# Binding the loops of OARD1

The surface to be covered on ADP-ribose glycohydrolase OARD1, from Acroporidae, includes a glycine-containing loop, the helix after it, and a loop bearing aromatic side chains. The binder is a 63-residue miniprotein with two helices joined by a loop. All structures and binding effects here are computed, not measured in a laboratory.

Target sequence: MDKKSTILGTKVTQKLCEKRGDLFSCSENESLAHCISADARMGKGIAVIFKKKFGGVDDIKSQGQKPGGVAILKRGERYVYYLVTKEKYFHKPTYKTLESSLVAMKEHCVSHGIISLSMPRIGCGLDGLQWPRVQNIIEEVFQDTDIRVTVYTL

Starting binder: MPFTEEDLIEEIENLERLLRMILDALEARARGESGEEHNDYFNEQSLRDAAELRRRIIERMNQ

Backbone model:
């Protein structure tokens, strides 16, 4: 429970949970998210698996998203969200661009009836953002929705 | 307009991140992790990007 900013207004609908395991072991109906650069290089880490499983790199690029946006692929009944958080693959994202991308994704989820998302600890690791702060941003962005967010860790 | 010290530091950090990506790819190959990562960063484009970042950093240091 995070109380650093407010003692009242405890999040009644806390919907972010963490699960140890392989992100791709989730139901094939589950929508997914991860971070990419605008150049869509997807050359390291979990992004390589997304590219192998879902393809669509040219489609992602053609959507023309800038940092703060989201590129979206539909695969069957699920959406695969590509949070565009930086321009080049070797840049570092900011918390502001991550938050903007999450808002764009949340808006698409709401308008398309998505009630459940799975993702890794986005923005962390190679991207260098700190998980506690990223977690707070995710919770704030999704707090006004009924969407369940599951974060997979190995 | 002349770059700031903060701009130069950012460019150096970008180069360091890119070089780390390239080195990670080389280390994976050395461990025999072949062929499963189709877009690893040890490639011609990544090397060109590193060279350009290096060139920009040196140019700014000489201003």
């Amino acid at each position: 429970m995070d109380k650093k900013s407010t003692i009242l207004g405890t999040k009644v609908t806390q919907k972010l949970c963490e699960k140890r395991g392989d992100l791709f072991s989730c139901s094939e109906n589950e929508s997914l998210a991860h971070c990419i650069s605008a150049d869509a290089r997807m050359g390291k880490g979990i992004a390589v698996i997304f590219k192998k499983k879902f393809g669509g790199v040219d489609d992602i690029k053609s959507q023309g998203q800038k940092p703060g946006g989201v590129a979206i692929l539909k695969r069957g009944e699920r959406y695969v969200y590509y949070l565009v958080t930086k321009e080049k693959y070797f840049h570092k994202p900011t918390y502001k661009t991550l938050e903007s991308s999450l808002v764009a994704m949340k808006e698409h989820c709401v308008s398309h009836g998505i009630i459940s998302l799975s993702m890794p600890r986005i923005g962390c690791g190679l991207d260098g953002l700190q998980w506690p702060r990223v977690q707070n941003i995710i919770e704030e962005v999704f707090q006004d929705t009924d969407i369940r967010v599951t974060v997979y860790t190995l | 307009m002349p770059f700031t010290e903060e701009d130069l530091i950012e460019e150096i950090e970008n180069l360091e991140r890119l070089l780390r990506m390239i080195l990670d790819a080389l280390e994976a190959r050395a461990r025999g992790e072949s062929g499963e990562e189709h877009n690893d960063y040890f490639n011609e484009q990544s090397l060109r990007d590193a060279a350009e970042l290096r060139r920009r950093i040196i140019e700014r240091m000489n201003q």

Each step alters the baseline, meaning the best binder so far. Changes are carried forward only where stated.

## The first helix and the connecting loop

Step 1 is R17K+Y41R. Binder Arg17 hydrogen-bonds to the backbone of target Phe90, while binder Tyr41 rests against target Arg41, Gly43, Lys44 and Tyr89. This sequence is predicted to bind far more loosely. No reliable complex emerges, and the two effects cannot be separated.

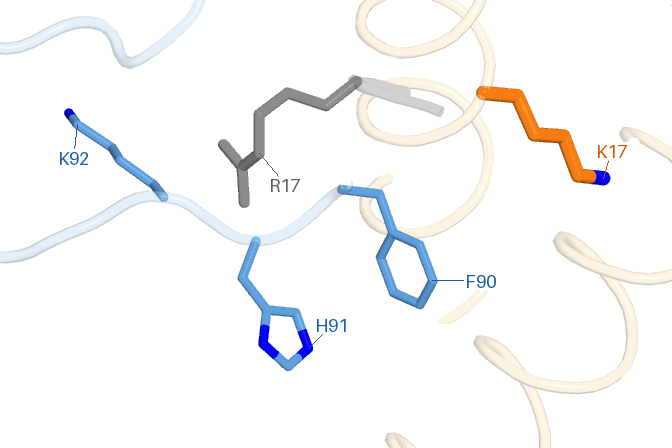
R17K overlaid on the earlier pose near target Phe90, His91 and Lys92, with the old side chain gray, the new orange and the target blue. Each close-up shows one of several predicted models, with close polar atoms joined by dashes; the text follows the consensus of the predictions, so the two can differ.

Step 2 is N14H+N39K. Binder Asn14 contacts target Phe90 and His91, and binder Asn39 grazes target Gly43 and Lys51. Calculations indicate that the pair strongly disfavors complex formation. The binder cannot be placed with confidence, so the cause stays open.

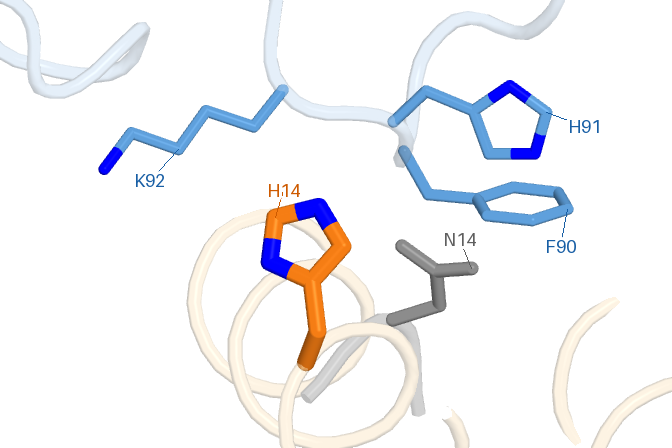
N14H on the earlier pose, beside target Phe90, His91 and Lys92.

Step 3, D40S+Y41F, replaces binder Asp40, which brushes target Gly43, and removes the hydroxyl from the ring beside target Lys44 and Tyr89. For predicted binding, the pair is about neutral. Binder Ser40 hydrogen-bonds to the backbone of target Gly43, and the phenylalanine keeps the tyrosine's packing, suggesting that the ring matters more than its hydroxyl.

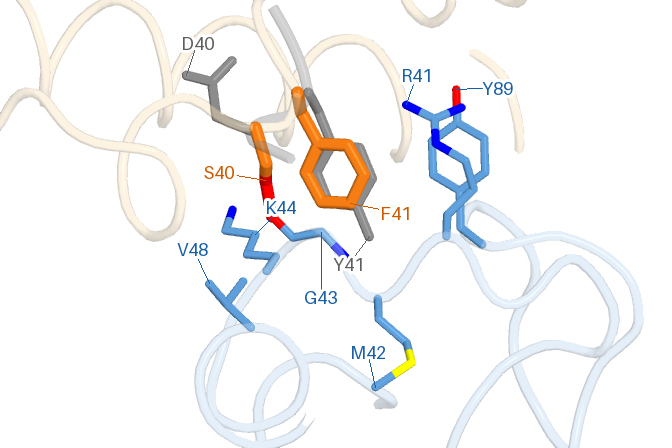
D40S+Y41F with target Arg41, Gly43, Lys44 and Tyr89.

Step 4, L18W, enlarges a leucine lying against target Tyr89 and Phe90. If the binder takes on this change, its engagement will likely be enhanced. The tryptophan keeps both contacts and adds a hydrogen bond to target Tyr89, which may explain the gain, although neighboring contacts also rearrange. L18W enters the baseline.

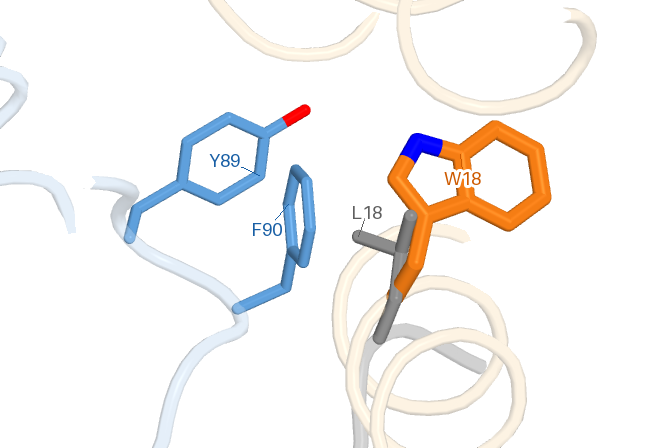
L18W beside target Tyr89 and Phe90.

Step 5 is H38L+D40E. Binder His38 has no steady partner, while binder Asp40 makes a backbone hydrogen bond to target Arg41 and a salt bridge with target Lys51. With these changes, modelled binding appears greatly diminished. There is no dependable pose to show why.

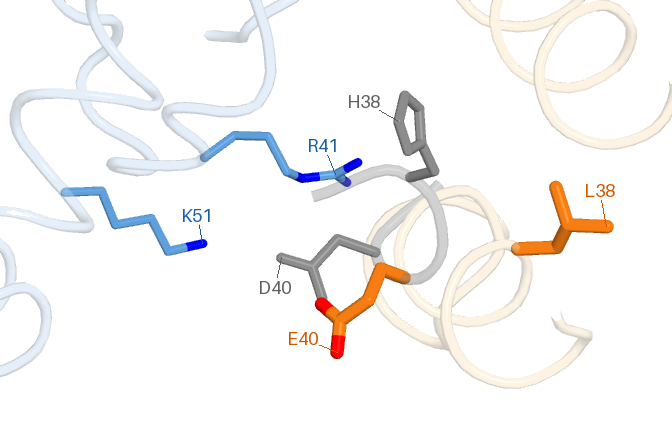
H38L+D40E on the earlier pose, with target Arg41 and Lys51.

Step 6, M21L+H38L, pairs the same histidine change with replacement of a methionine touching target Lys44, Tyr89 and Phe90. In predicted binding, this design is far inferior to the baseline. It finds no convincing placement. H38L is common to this step and the previous one, but is not tested alone.

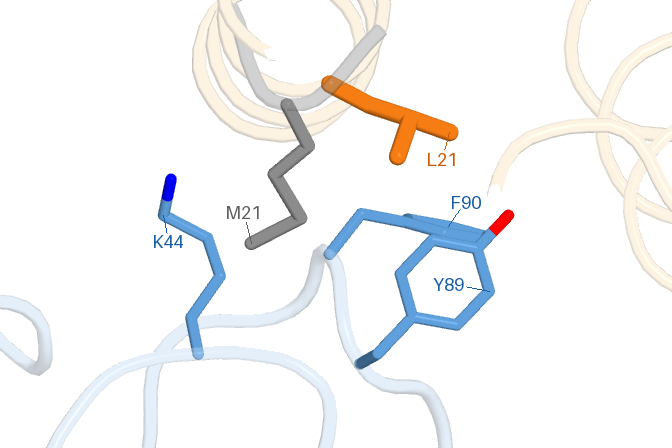
M21L on the earlier pose, near target Lys44, Tyr89 and Phe90.

## Around target Arg41 and Lys51

Step 7 is N43D+Q45E. Both original binder amides lightly touch target Arg41, and the glutamine also skims target Lys88. The resulting sequence is predicted to bind more loosely. Both new carboxylates form salt bridges with target Arg41, but binder Ser46 and Asp49 lose their bonds to it. The new partners may simply displace useful old ones.

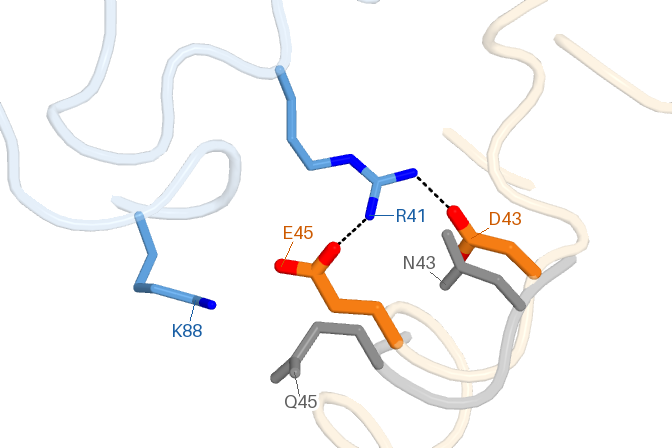
N43D+Q45E with target Arg41 and Lys88.

Step 8 is D40E alone, lengthening the aspartate that engages target Arg41 and Lys51. Calculations indicate that it disfavors complex formation. The glutamate keeps both interactions, but binder Tyr41 comes away from target Gly43, so the loop may sit less well in this background. The loss is milder than in step 5, which implicates H38L there.

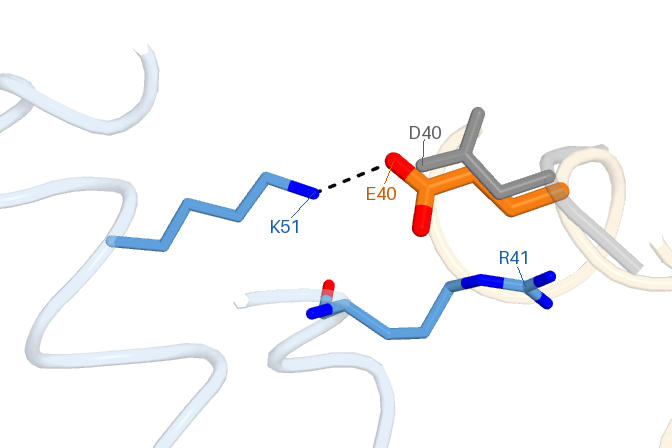
D40E with target Arg41 and Lys51.

Step 9, W18L+D40E, repeats that change while removing the tryptophan that contacts target Tyr89 and Phe90. For predicted binding, the combination is beneficial, and it becomes the baseline. Binder Glu40 and His38 now make backbone-to-backbone hydrogen bonds with target Gly43 and Gly45, respectively. The glutamate also meets target Val48 and keeps the bridge to target Lys51.

This design differs from the start only by D40E. The same change thus helps alongside binder Leu18 and hurts alongside Trp18, perhaps because the smaller residue lets the loop settle differently.

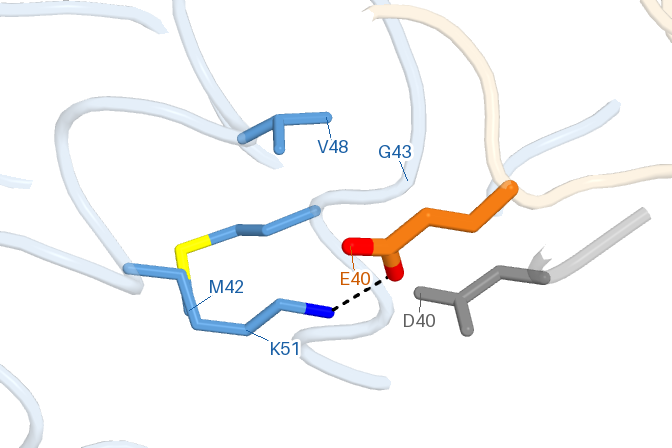
D40E near target Gly43, Val48 and Lys51, with the old binder laid onto the new pose.

## The loop and its flanking helices

Step 10 is E36V+L53F. Binder Glu36 just reaches target Val48, and binder Leu53 leans on target Phe90. With both changes, engagement is expected to be severely impaired. No trustworthy pose results; crowding by the larger ring is one untested possibility.

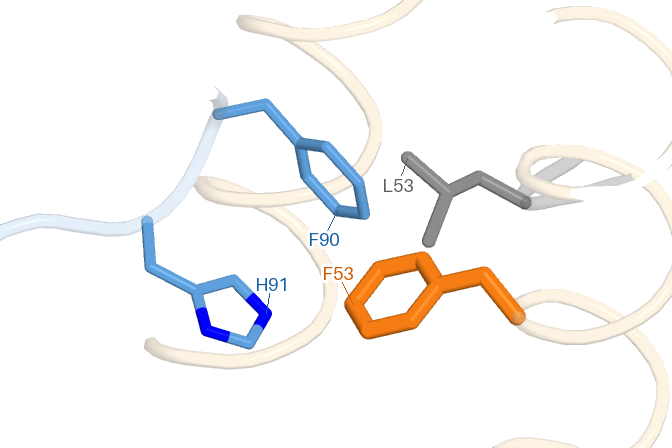
L53F beside target Phe90 and His91.

Step 11 is N39A+E40F. Binder Asn39 contacts target Lys44, while binder Glu40 engages target Gly43, Val48 and Lys51. In the presence of this pair, computed binding appears sharply diminished. The alanine has no steady contact, and the phenylalanine lies against target Arg41 and Gly43. That packing probably cannot repay the loss of the glutamate's salt bridge and both backbone bonds to the target glycines.

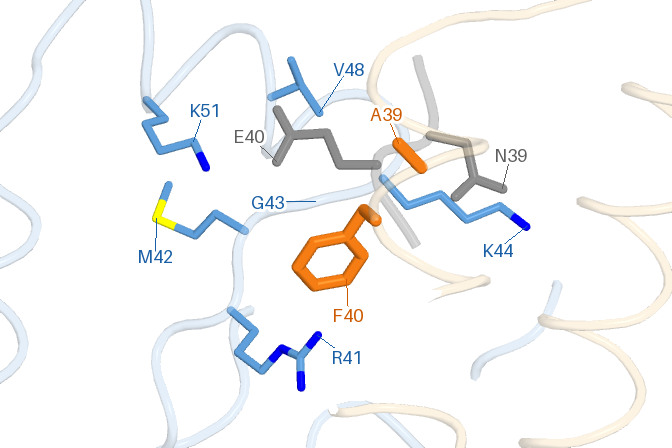
N39A+E40F among target Arg41, Gly43, Lys44, Val48 and Lys51.

Step 12, N39D+E40G, replaces the same two residues, with the same original partners. The pair presumably makes the binder inferior to the baseline, according to the prediction. The aspartate finds no lasting partner, the glycine hardly reaches the target, and the same bonds disappear. This again suggests that the existing pair holds the loop in register.

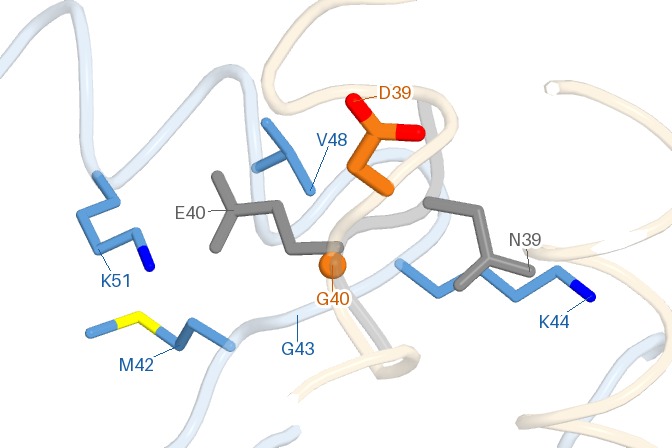
N39D+E40G among target Gly43, Lys44, Val48 and Lys51.

Step 13 is L26A+N43D. Binder Leu26 makes no regular target contact, and binder Asn43 grazes target Arg41. This sequence is predicted to bind more tightly, and both changes are kept. Binder Asp43 takes over the salt bridge to target Arg41 from binder Asp49, while the alanine stays out of contact. Unlike in step 7, binder Ser46 keeps its bond to that arginine, which may matter, though neither change can be credited alone.

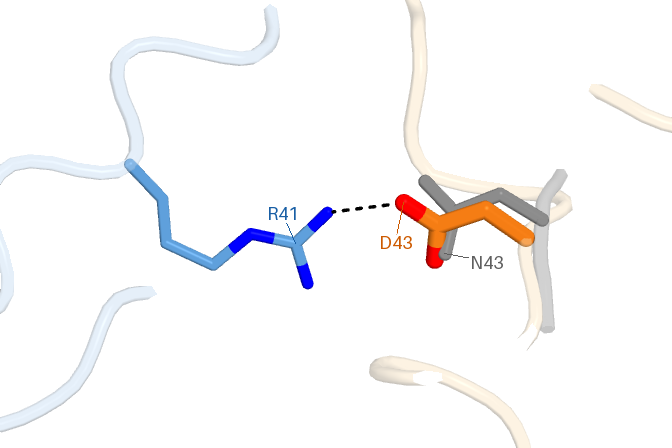
N43D beside target Arg41.

## Around target Tyr89 and Phe90

Step 14, S46V, replaces a serine hydrogen-bonded to target Arg41 and Tyr89. Calculations indicate that it strongly disfavors complex formation. Valine makes only glancing contact with either, and binder His38 loses its backbone bond to target Gly45. The small hydroxyl probably helps seat the binder across both target loops.

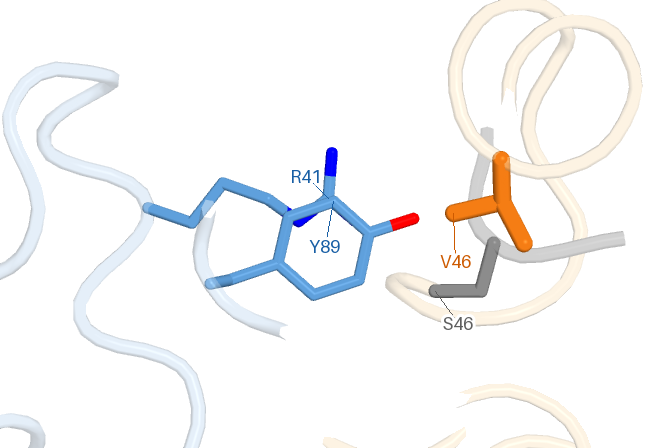
S46V with target Arg41 and Tyr89.

Step 15, D49V, removes an aspartate that hydrogen-bonds to target Tyr89 and also touches target Phe90. For predicted binding, this is highly detrimental. No credible complex is found, plausibly because valine's side chain cannot accept a hydrogen bond from the tyrosine.

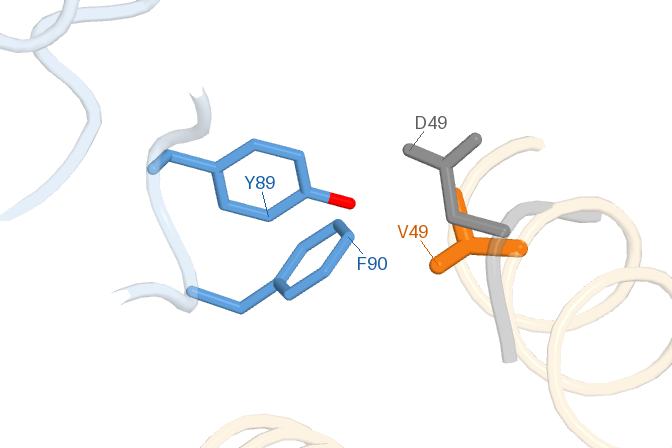
D49V on the earlier pose, beside target Tyr89 and Phe90.

Step 16 is M21L+S46Y. Binder Met21 now contacts target Tyr89, Phe90 and Leu126, while the serine links target Arg41 and Tyr89. If the binder takes on both, its modelled engagement is greatly impaired. The leucine trades target Leu126 for Lys44. The tyrosine touches the serine's partners without hydrogen-bonding, which might suffice to explain the loss.

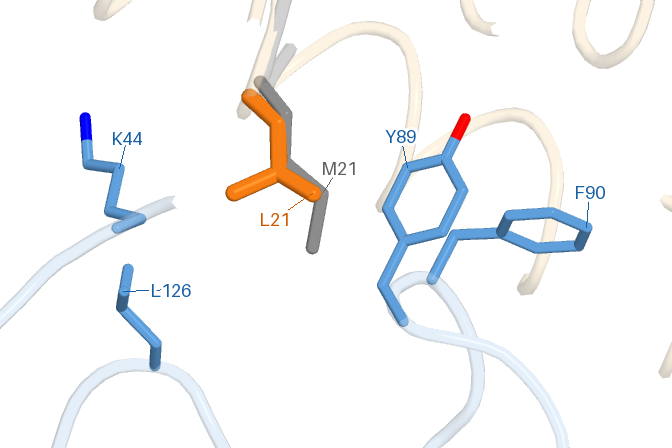
M21L among target Lys44, Tyr89, Phe90 and Leu126.

Step 17, S46M+L53W, enlarges that same serine and the leucine on target Phe90. With the pair present, computed binding appears much diminished. The methionine lies against target Tyr89, the tryptophan reaches target Phe90 and His91, and the binder shifts. Added bulk seems a poor substitute for the serine's bonds.

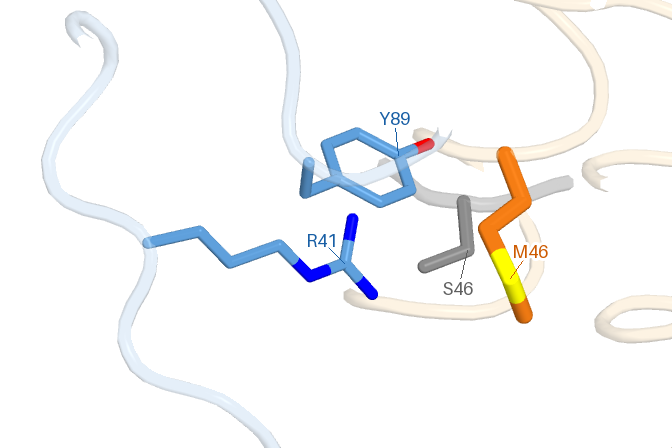
S46M with target Arg41 and Tyr89.

Step 18, R17Y+S46W, changes the bridging serine along with the arginine that contacts target Phe90, His91 and Lys92. In expected binding, the result is far inferior to the baseline. The tyrosine hydrogen-bonds to target Lys86 and Asp127, but the tryptophan merely rests on target Tyr89. As with every replacement of binder Ser46, the missing hydrogen bonds are a likely cause.

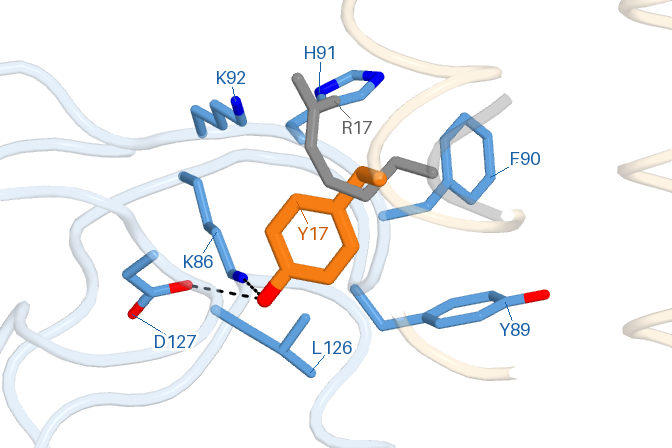
R17Y among target Lys86, Phe90, His91, Lys92, Leu126 and Asp127.

## Around target Gly43

Step 19 is E40Q+Y41T. Binder Glu40 pairs with target Lys51, and binder Tyr41 covers target Arg41, Gly43, Lys44 and Tyr89. The sequence containing both is predicted to bind more loosely. Glutamine keeps the backbone bond to target Gly43 but lacks the salt bridge, and threonine scarcely reaches the ring's partners. Either loss could contribute.

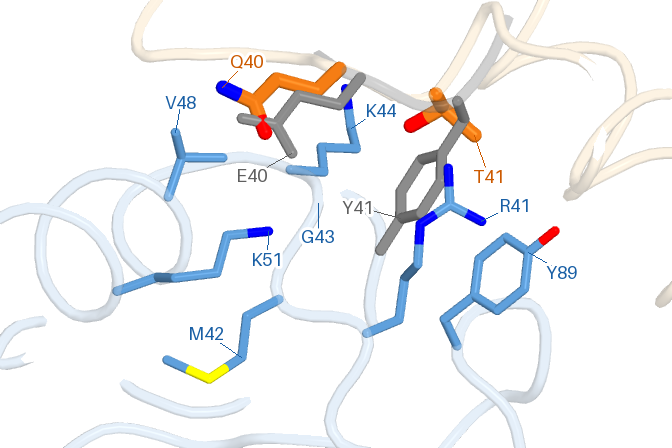
E40Q+Y41T among target Arg41, Gly43, Lys44, Lys51 and Tyr89.

## The whole interface

The best design comes from step 13. It carries L26A+D40E+N43D relative to the start and is predicted to bind far better, with a confidently modelled interface.

Final binder: MPFTEEDLIEEIENLERLLRMILDAAEARARGESGEEHNEYFDEQSLRDAAELRRRIIERMNQ

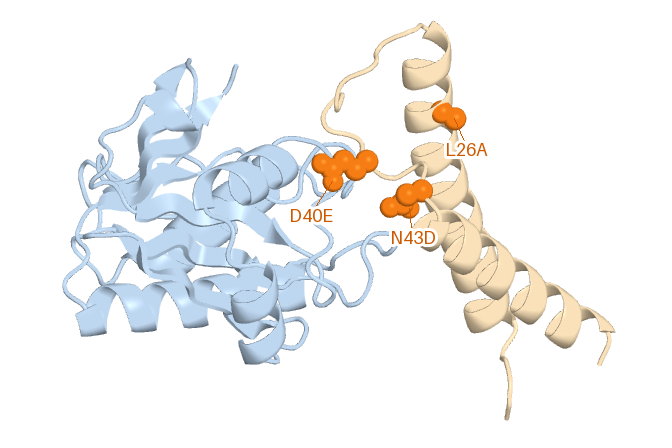
The final complex, with the target pale blue, the binder pale orange and side chains that differ from the start as orange spheres.

Around target Tyr89 and Phe90, the predictions favor hydrophobic packing from binder Leu18, Met21 and Leu53, with binder Arg17 bonding to the target backbone. They especially favor two small polar binder residues, Ser46 and Asp49, where valine alone is very costly.

In the binder's loop, they favor His38 and Glu40 pairing with the target backbone, an aromatic ring at position 41, and acids at 40 and 43 facing target Lys51 and Arg41. Much of this evidence comes from paired changes, and the benefit of binder Glu40 is seen with Leu18 but not Trp18. They argue against bulky or nonpolar residues at binder position 46, adding acids at 43 and 45 together, and trading the loop's backbone hydrogen bonds for extra packing.